Substitutions in a minibinder against a bacterial Nmd3 N-terminal domain-containing protein

The surface that the binder covered on this Nmd3 N-terminal domain-containing protein was a stretch of strands and adjoining loops, bordered by helical residues, where aromatic and aliphatic side chains lay among many charged ones. All structures and changes in binding described here came from computation, and none was measured.

Target sequence: MTKQTEGGHAARRDRFVQEGQHDTYKMPGKLKEPTVCKTCGALFHKGRWTWGTKPTGADEIVCPACLRIEDKNPKGFVTLKGTYKDQHRDQVMGLIHNAEAQEKKEYPLARIMTIENRAEGLVVLTTDTHLPRRIGEALKHAHHGELELQYDKDEDFIRVTWIG

Starting 85-residue binder: EEYIKPFAVETKSGKRVQVLVVYEEEEDGDMIEVNARFEAHLITDEGLEPVKVDMRKTRRVLKKDRYKILLEFAKEVVRELFGDQ

Each mutant carried one substitution in the binder and was compared with the parent, meaning the best design up to that point.

Glu2Lys reversed a charge in the binder's N-terminal loop, where the glutamate had hydrogen-bonded to target Gln150. The prediction was that this mutant would keep about the parent's affinity, and it was not adopted. The lysine only grazed target Gln150 and Tyr151, suggesting that the hydrogen bond had been worth little.

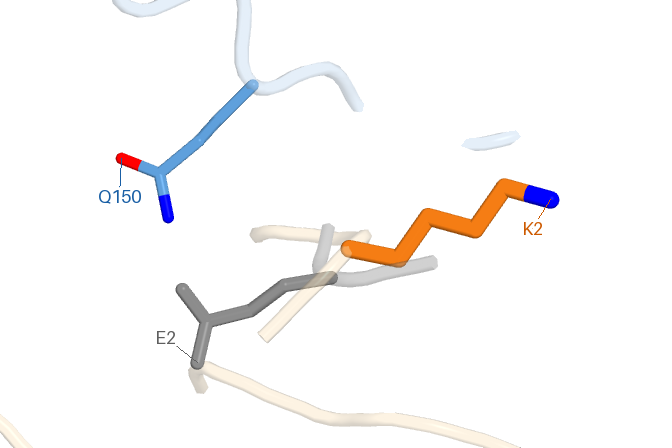
Glu2Lys beside target Gln150, with the old side chain in gray, the new one in orange and the target in blue. Dashes in these pictures mark polar contacts in a single prediction; a bond that most other predictions lack is treated as absent in the text.

Pro6Ser replaced a first-strand proline that rested on target Phe157. The mutant showed improved predicted binding and became the parent. Serine kept that contact, binder Leu20 also reached Phe157, and binder Leu48 met target Phe77, although binder Glu25 left target Lys153. Proline restricts the backbone, so removing it may have let the sheet settle against these aromatic rings.

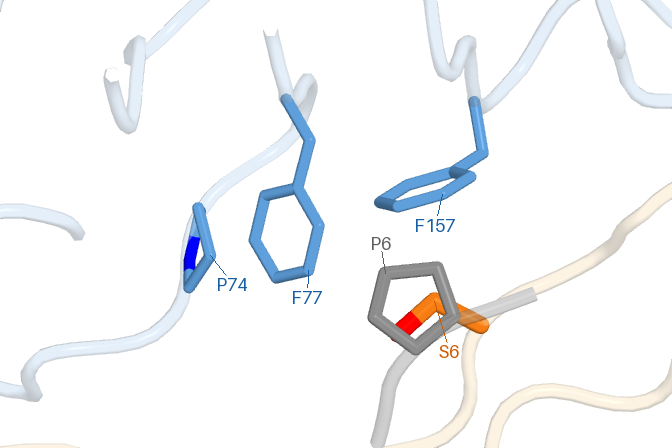
Pro6Ser with target Pro74, Phe77 and Phe157.

Glu10Met removed a first-strand charge that lay against target Phe16. The binder bearing it was modelled to engage the target about as tightly as the parent, which was retained. Methionine leaned on target Arg12 instead, and binder Lys75 reached target Val17, apparently an even exchange.

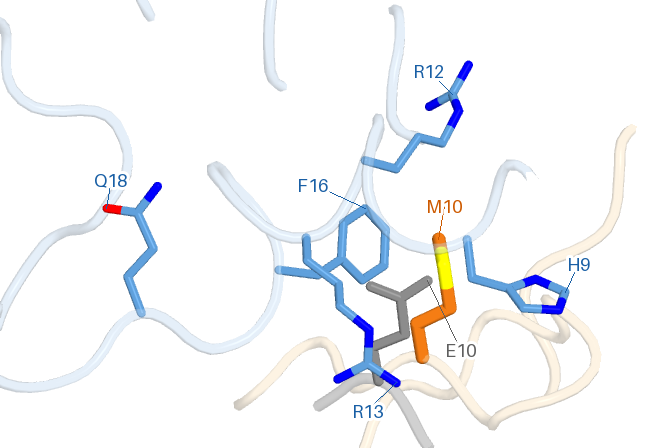
Glu10Met near target Arg12, Arg13 and Phe16.

Arg16Lys altered a second-strand residue that touched target Phe16 and the like-charged Arg12. It produced roughly equivalent computed binding and was set aside. Lysine stayed on Phe16 and no longer packed against Arg12, but its charge remained close, so any repulsion probably persisted.

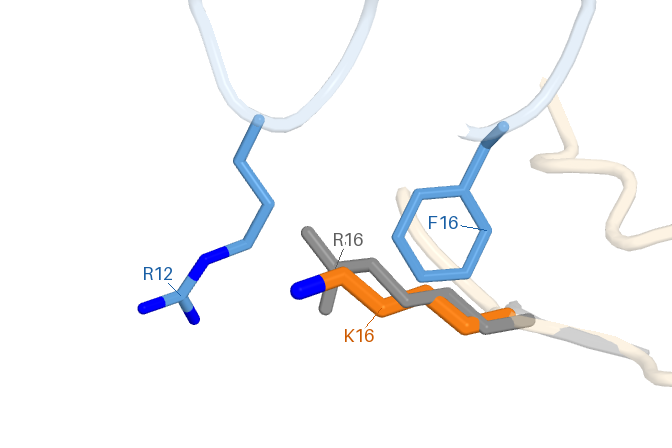
Arg16Lys with target Arg12 and Phe16.

Leu48Lys put a charge on the fourth strand, where leucine sat against target Pro74, Phe77 and Leu125. This mutant was predicted to lose affinity and was dropped. Lysine hydrogen-bonded to the backbone of target Lys72 but left the nonpolar patch, and the polar bond seemingly could not repay the lost packing.

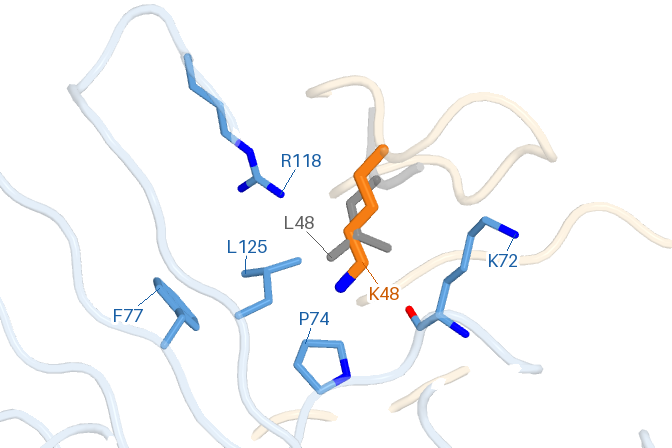
Leu48Lys among target Lys72, Pro74, Phe77, Arg118 and Leu125.

Gly47Glu added a side chain at a loop position that only brushed target Lys72 and Glu116. The mutant showed essentially unchanged predicted binding, and the parent stood. The new carboxylate lay near target Glu116, and binder Leu48 slipped off target Phe77. New contacts from binder Ile4 to target Arg159 and binder Asp45 to target Lys72 may have offset these costs.

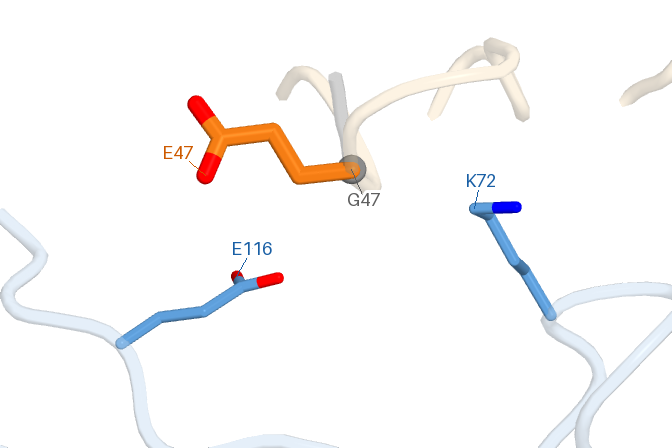
Gly47Glu with target Lys72 and Glu116.

Glu2Lys was tried again, now alongside Ser6, replacing a glutamate still hydrogen-bonded to target Gln150. This binder was predicted to engage the target far more tightly and became the parent. Lys2 packed on target Tyr151 and paired with it backbone to backbone. Binder Glu1 traded its bond to Tyr151 for a backbone hydrogen bond with target Gln150, binder Ile4 reached target Arg159, and binder Lys5 gained a salt bridge to target Asp154. The strand pairing thus extended toward the N-terminus. Ser6 may have made this possible, although variation between predictions could also have contributed to the two different results.

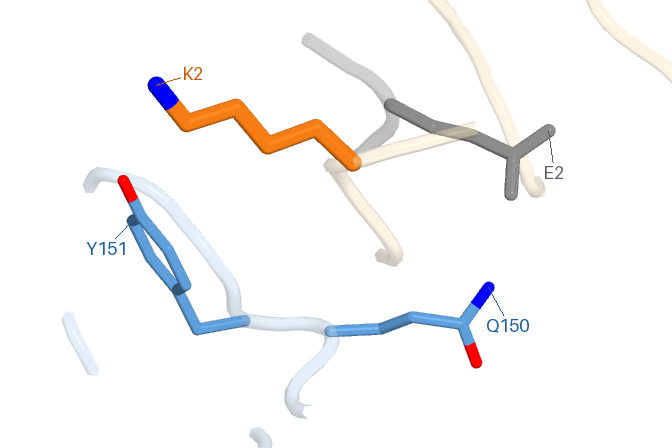
Glu2Lys with target Gln150 and Tyr151.

Lys2Asp placed a short acid where lysine had paired with and packed on target Tyr151. It produced much looser computed binding and was rejected. Aspartate scarcely reached target Gln150, and the contacts of binder Glu1 with Gln150, binder Tyr3 with Tyr151 and binder Ile4 with target Arg159 disappeared. Together with the glutamate result, this suggested that the position preferred a long, non-acidic side chain able to lie along the ring.

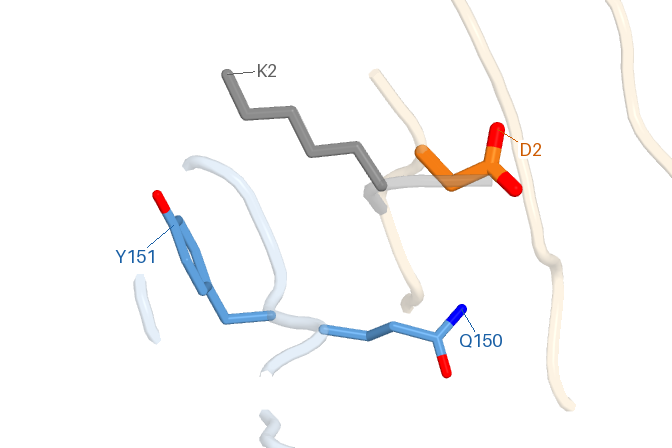
Lys2Asp with target Gln150 and Tyr151.

Glu1Asp shortened the terminal residue, which had made a backbone hydrogen bond with target Gln150. The mutant was expected to lose affinity and was not kept. Aspartate found no stable partner, and binder Lys2 came away from target Tyr151. Aspartate's lower propensity for extended strands may have encouraged the end to fray.

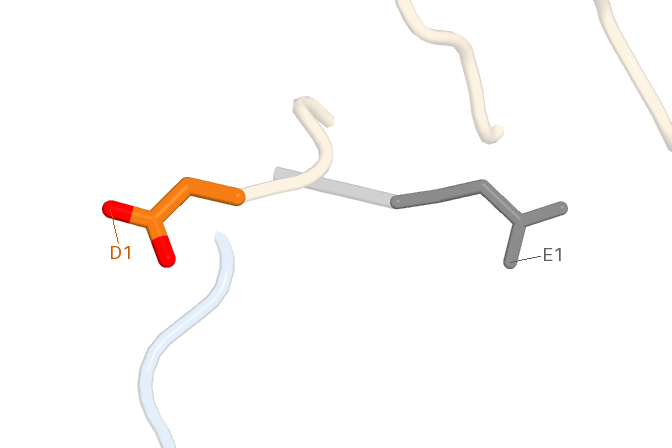
Glu1Asp, with the old binder laid onto the new pose and no target residue close enough to draw.

Lys5Arg changed a first-strand residue that formed salt bridges with target Asp152, Asp154 and Asp156. The mutant showed sharply reduced predicted binding and was discarded. Arginine kept those bridges, yet binder Glu1 and Lys2 lost their hold on target Gln150 and Tyr151. The bulkier group may have shifted the strand enough to unpair its end.

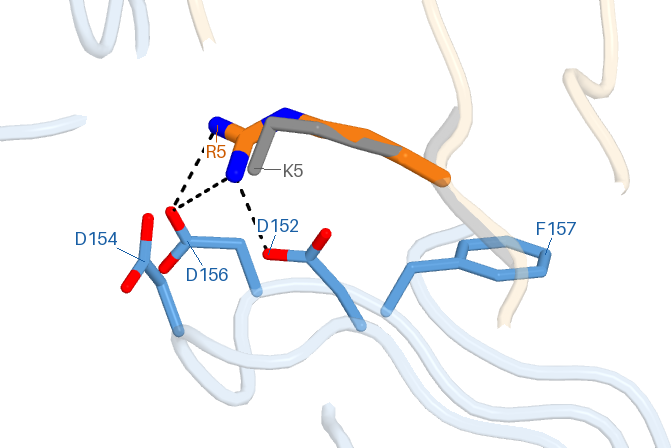
Lys5Arg with target Asp152, Asp154, Asp156 and Phe157.

Arg37Asn removed a third-strand positive charge lying close to target Arg159. The binder bearing it was modelled to engage the target far less tightly, so the parent remained. Asparagine made no lasting target contact, and the N-terminal pairing was lost again. Relieving a repulsion would ordinarily help, and the local contacts did not explain the result.

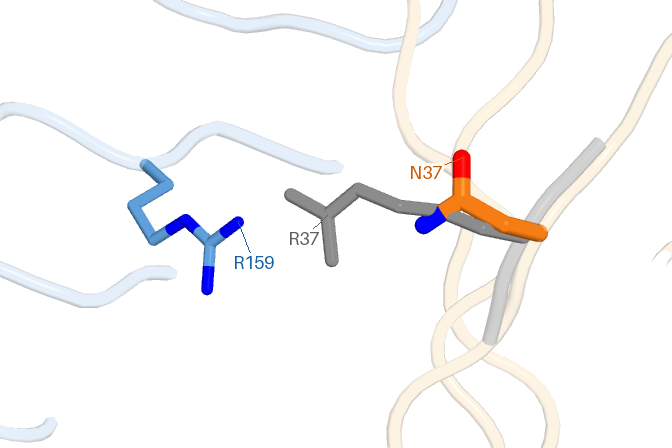
Arg37Asn near target Arg159.

Leu48Glu introduced an acid in place of the leucine on target Pro74, Phe77 and Leu125. It produced much looser predicted binding and was not adopted. Glutamate formed a salt bridge with target Arg118 but approached target Glu116 and abandoned the nonpolar patch, while the N-terminal pairing also went. As with lysine, a charge appeared to be a poor substitute for hydrophobic packing.

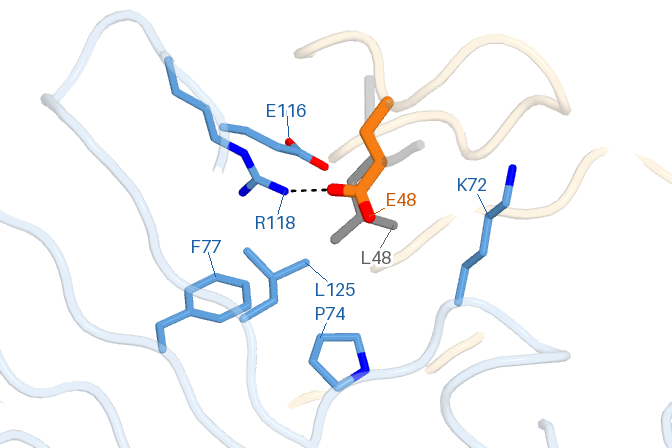
Leu48Glu among target Pro74, Phe77, Glu116, Arg118 and Leu125.

Tyr3Lys replaced a first-strand ring that lay against target Tyr151 and Lys153. This mutant was predicted to lose affinity and was dropped. Lysine touched target Asp152 instead, binder Ile4 lost its backbone bond to that aspartate, and binder Lys2 stopped packing on Tyr151. The ring had probably helped hold the paired strands together.

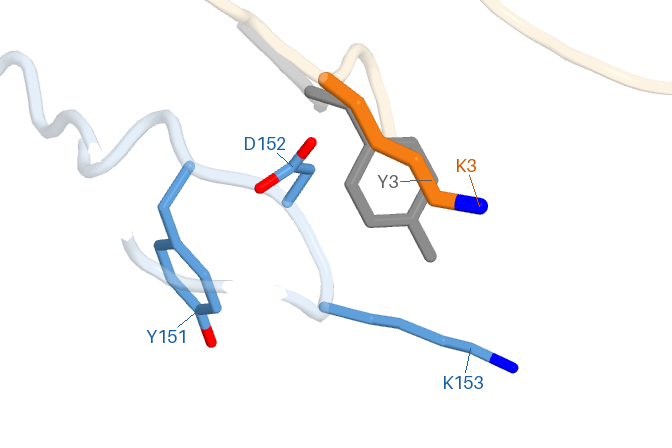
Tyr3Lys with target Tyr151, Asp152 and Lys153.

Tyr23Lys changed a second-strand residue in only marginal contact with target Lys153. The mutant showed greatly reduced computed binding and was rejected. Lysine had no steady target partner, and binder Glu1 and Lys2 let go of the target. The tyrosine may have supported the binder's own sheet, but its slight target contact could not account for the loss.

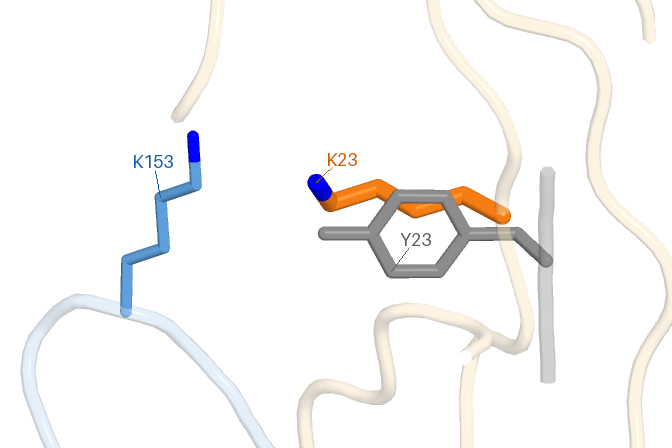
Tyr23Lys near target Lys153.

Val9Ile added a carbon to a first-strand side chain resting on target Val17. The binder bearing it was predicted to engage the target more tightly and became the parent. Isoleucine kept the Val17 contact, and binder His41 gained one with target Phe77. The larger residue plausibly filled the space better while preserving the beta branching that suits a strand.

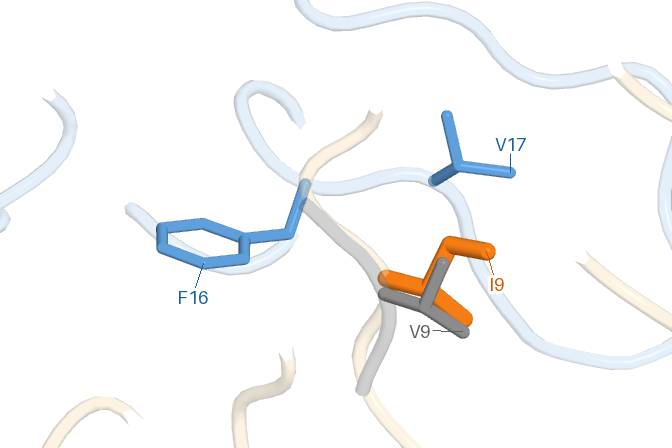
Val9Ile with target Phe16 and Val17.

Leu20Ile moved the branch point of a second-strand side chain packed on target Phe157. It produced far looser modelled binding and was discarded. Isoleucine still touched Phe157, and binder Gln18 reached target Phe77, but binder Glu1 and Lys2 lost target Gln150 and Tyr151. The altered shape may have changed how the sheet sat on the target.

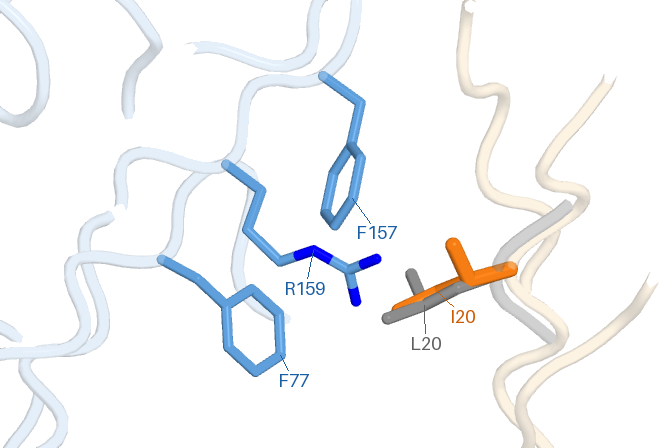
Leu20Ile with target Phe77, Phe157 and Arg159.

Leu48Pro substituted a compact ring for the leucine on target Pro74, Phe77 and Leu125. The mutant was expected to keep about the parent's affinity and was not carried forward. Proline retained Leu125 and made a backbone hydrogen bond with target Arg118, which binder Pro50 also reached, while binder Ile9 left target Val17. Staying nonpolar and on part of the patch probably explained why it was tolerated where the charged residues were not.

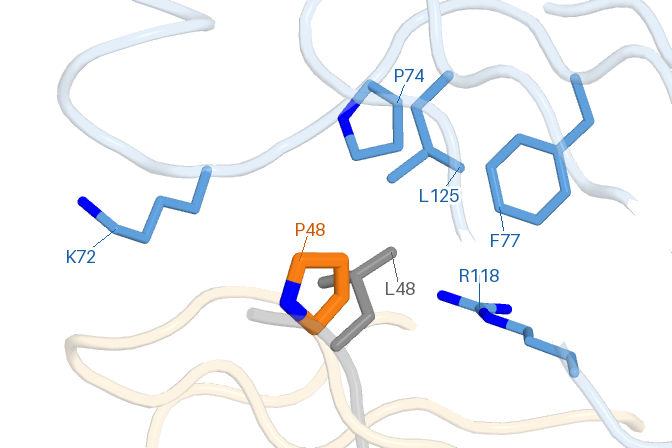
Leu48Pro among target Pro74, Phe77, Arg118 and Leu125.

The best design overall combined Glu2Lys, Pro6Ser and Val9Ile. It was predicted to bind far better than the starting binder, with a confidently modelled interface.

Final binder: EKYIKSFAIETKSGKRVQVLVVYEEEEDGDMIEVNARFEAHLITDEGLEPVKVDMRKTRRVLKKDRYKILLEFAKEVVRELFGDQ

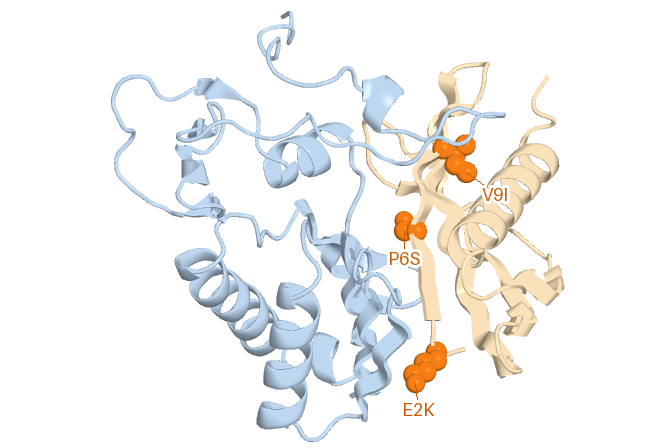
The whole final complex, with the target in pale blue, the binder in pale orange and the side chains that differ from the start as orange spheres.

Above all, the predictions favored a binder N-terminus and first strand paired along target Gln150 to Asp152, since the contacts at that tip weakened or vanished in every large loss. In the binder they favored glutamate over aspartate at position 1, lysine at 2 together with serine at 6, tyrosine at 3 against target Tyr151, and lysine over arginine at 5 facing the target's aspartate-rich loop. Binder Ile4, never varied, supplied backbone pairing and packing between them. The nonpolar contacts were best served by binder Ile9 on target Val17, binder Leu20 on target Phe157, and leucine or proline at binder position 48 on target Leu125.

Binder positions 10, 16 and 47 tolerated the substitutions tried without predicted gain. The predictions disfavored either charge at 48, aspartate at the N-terminal tip, isoleucine at 20, and the tested replacements of binder Tyr23 and Arg37, even though neither of those residues made an obviously helpful target contact.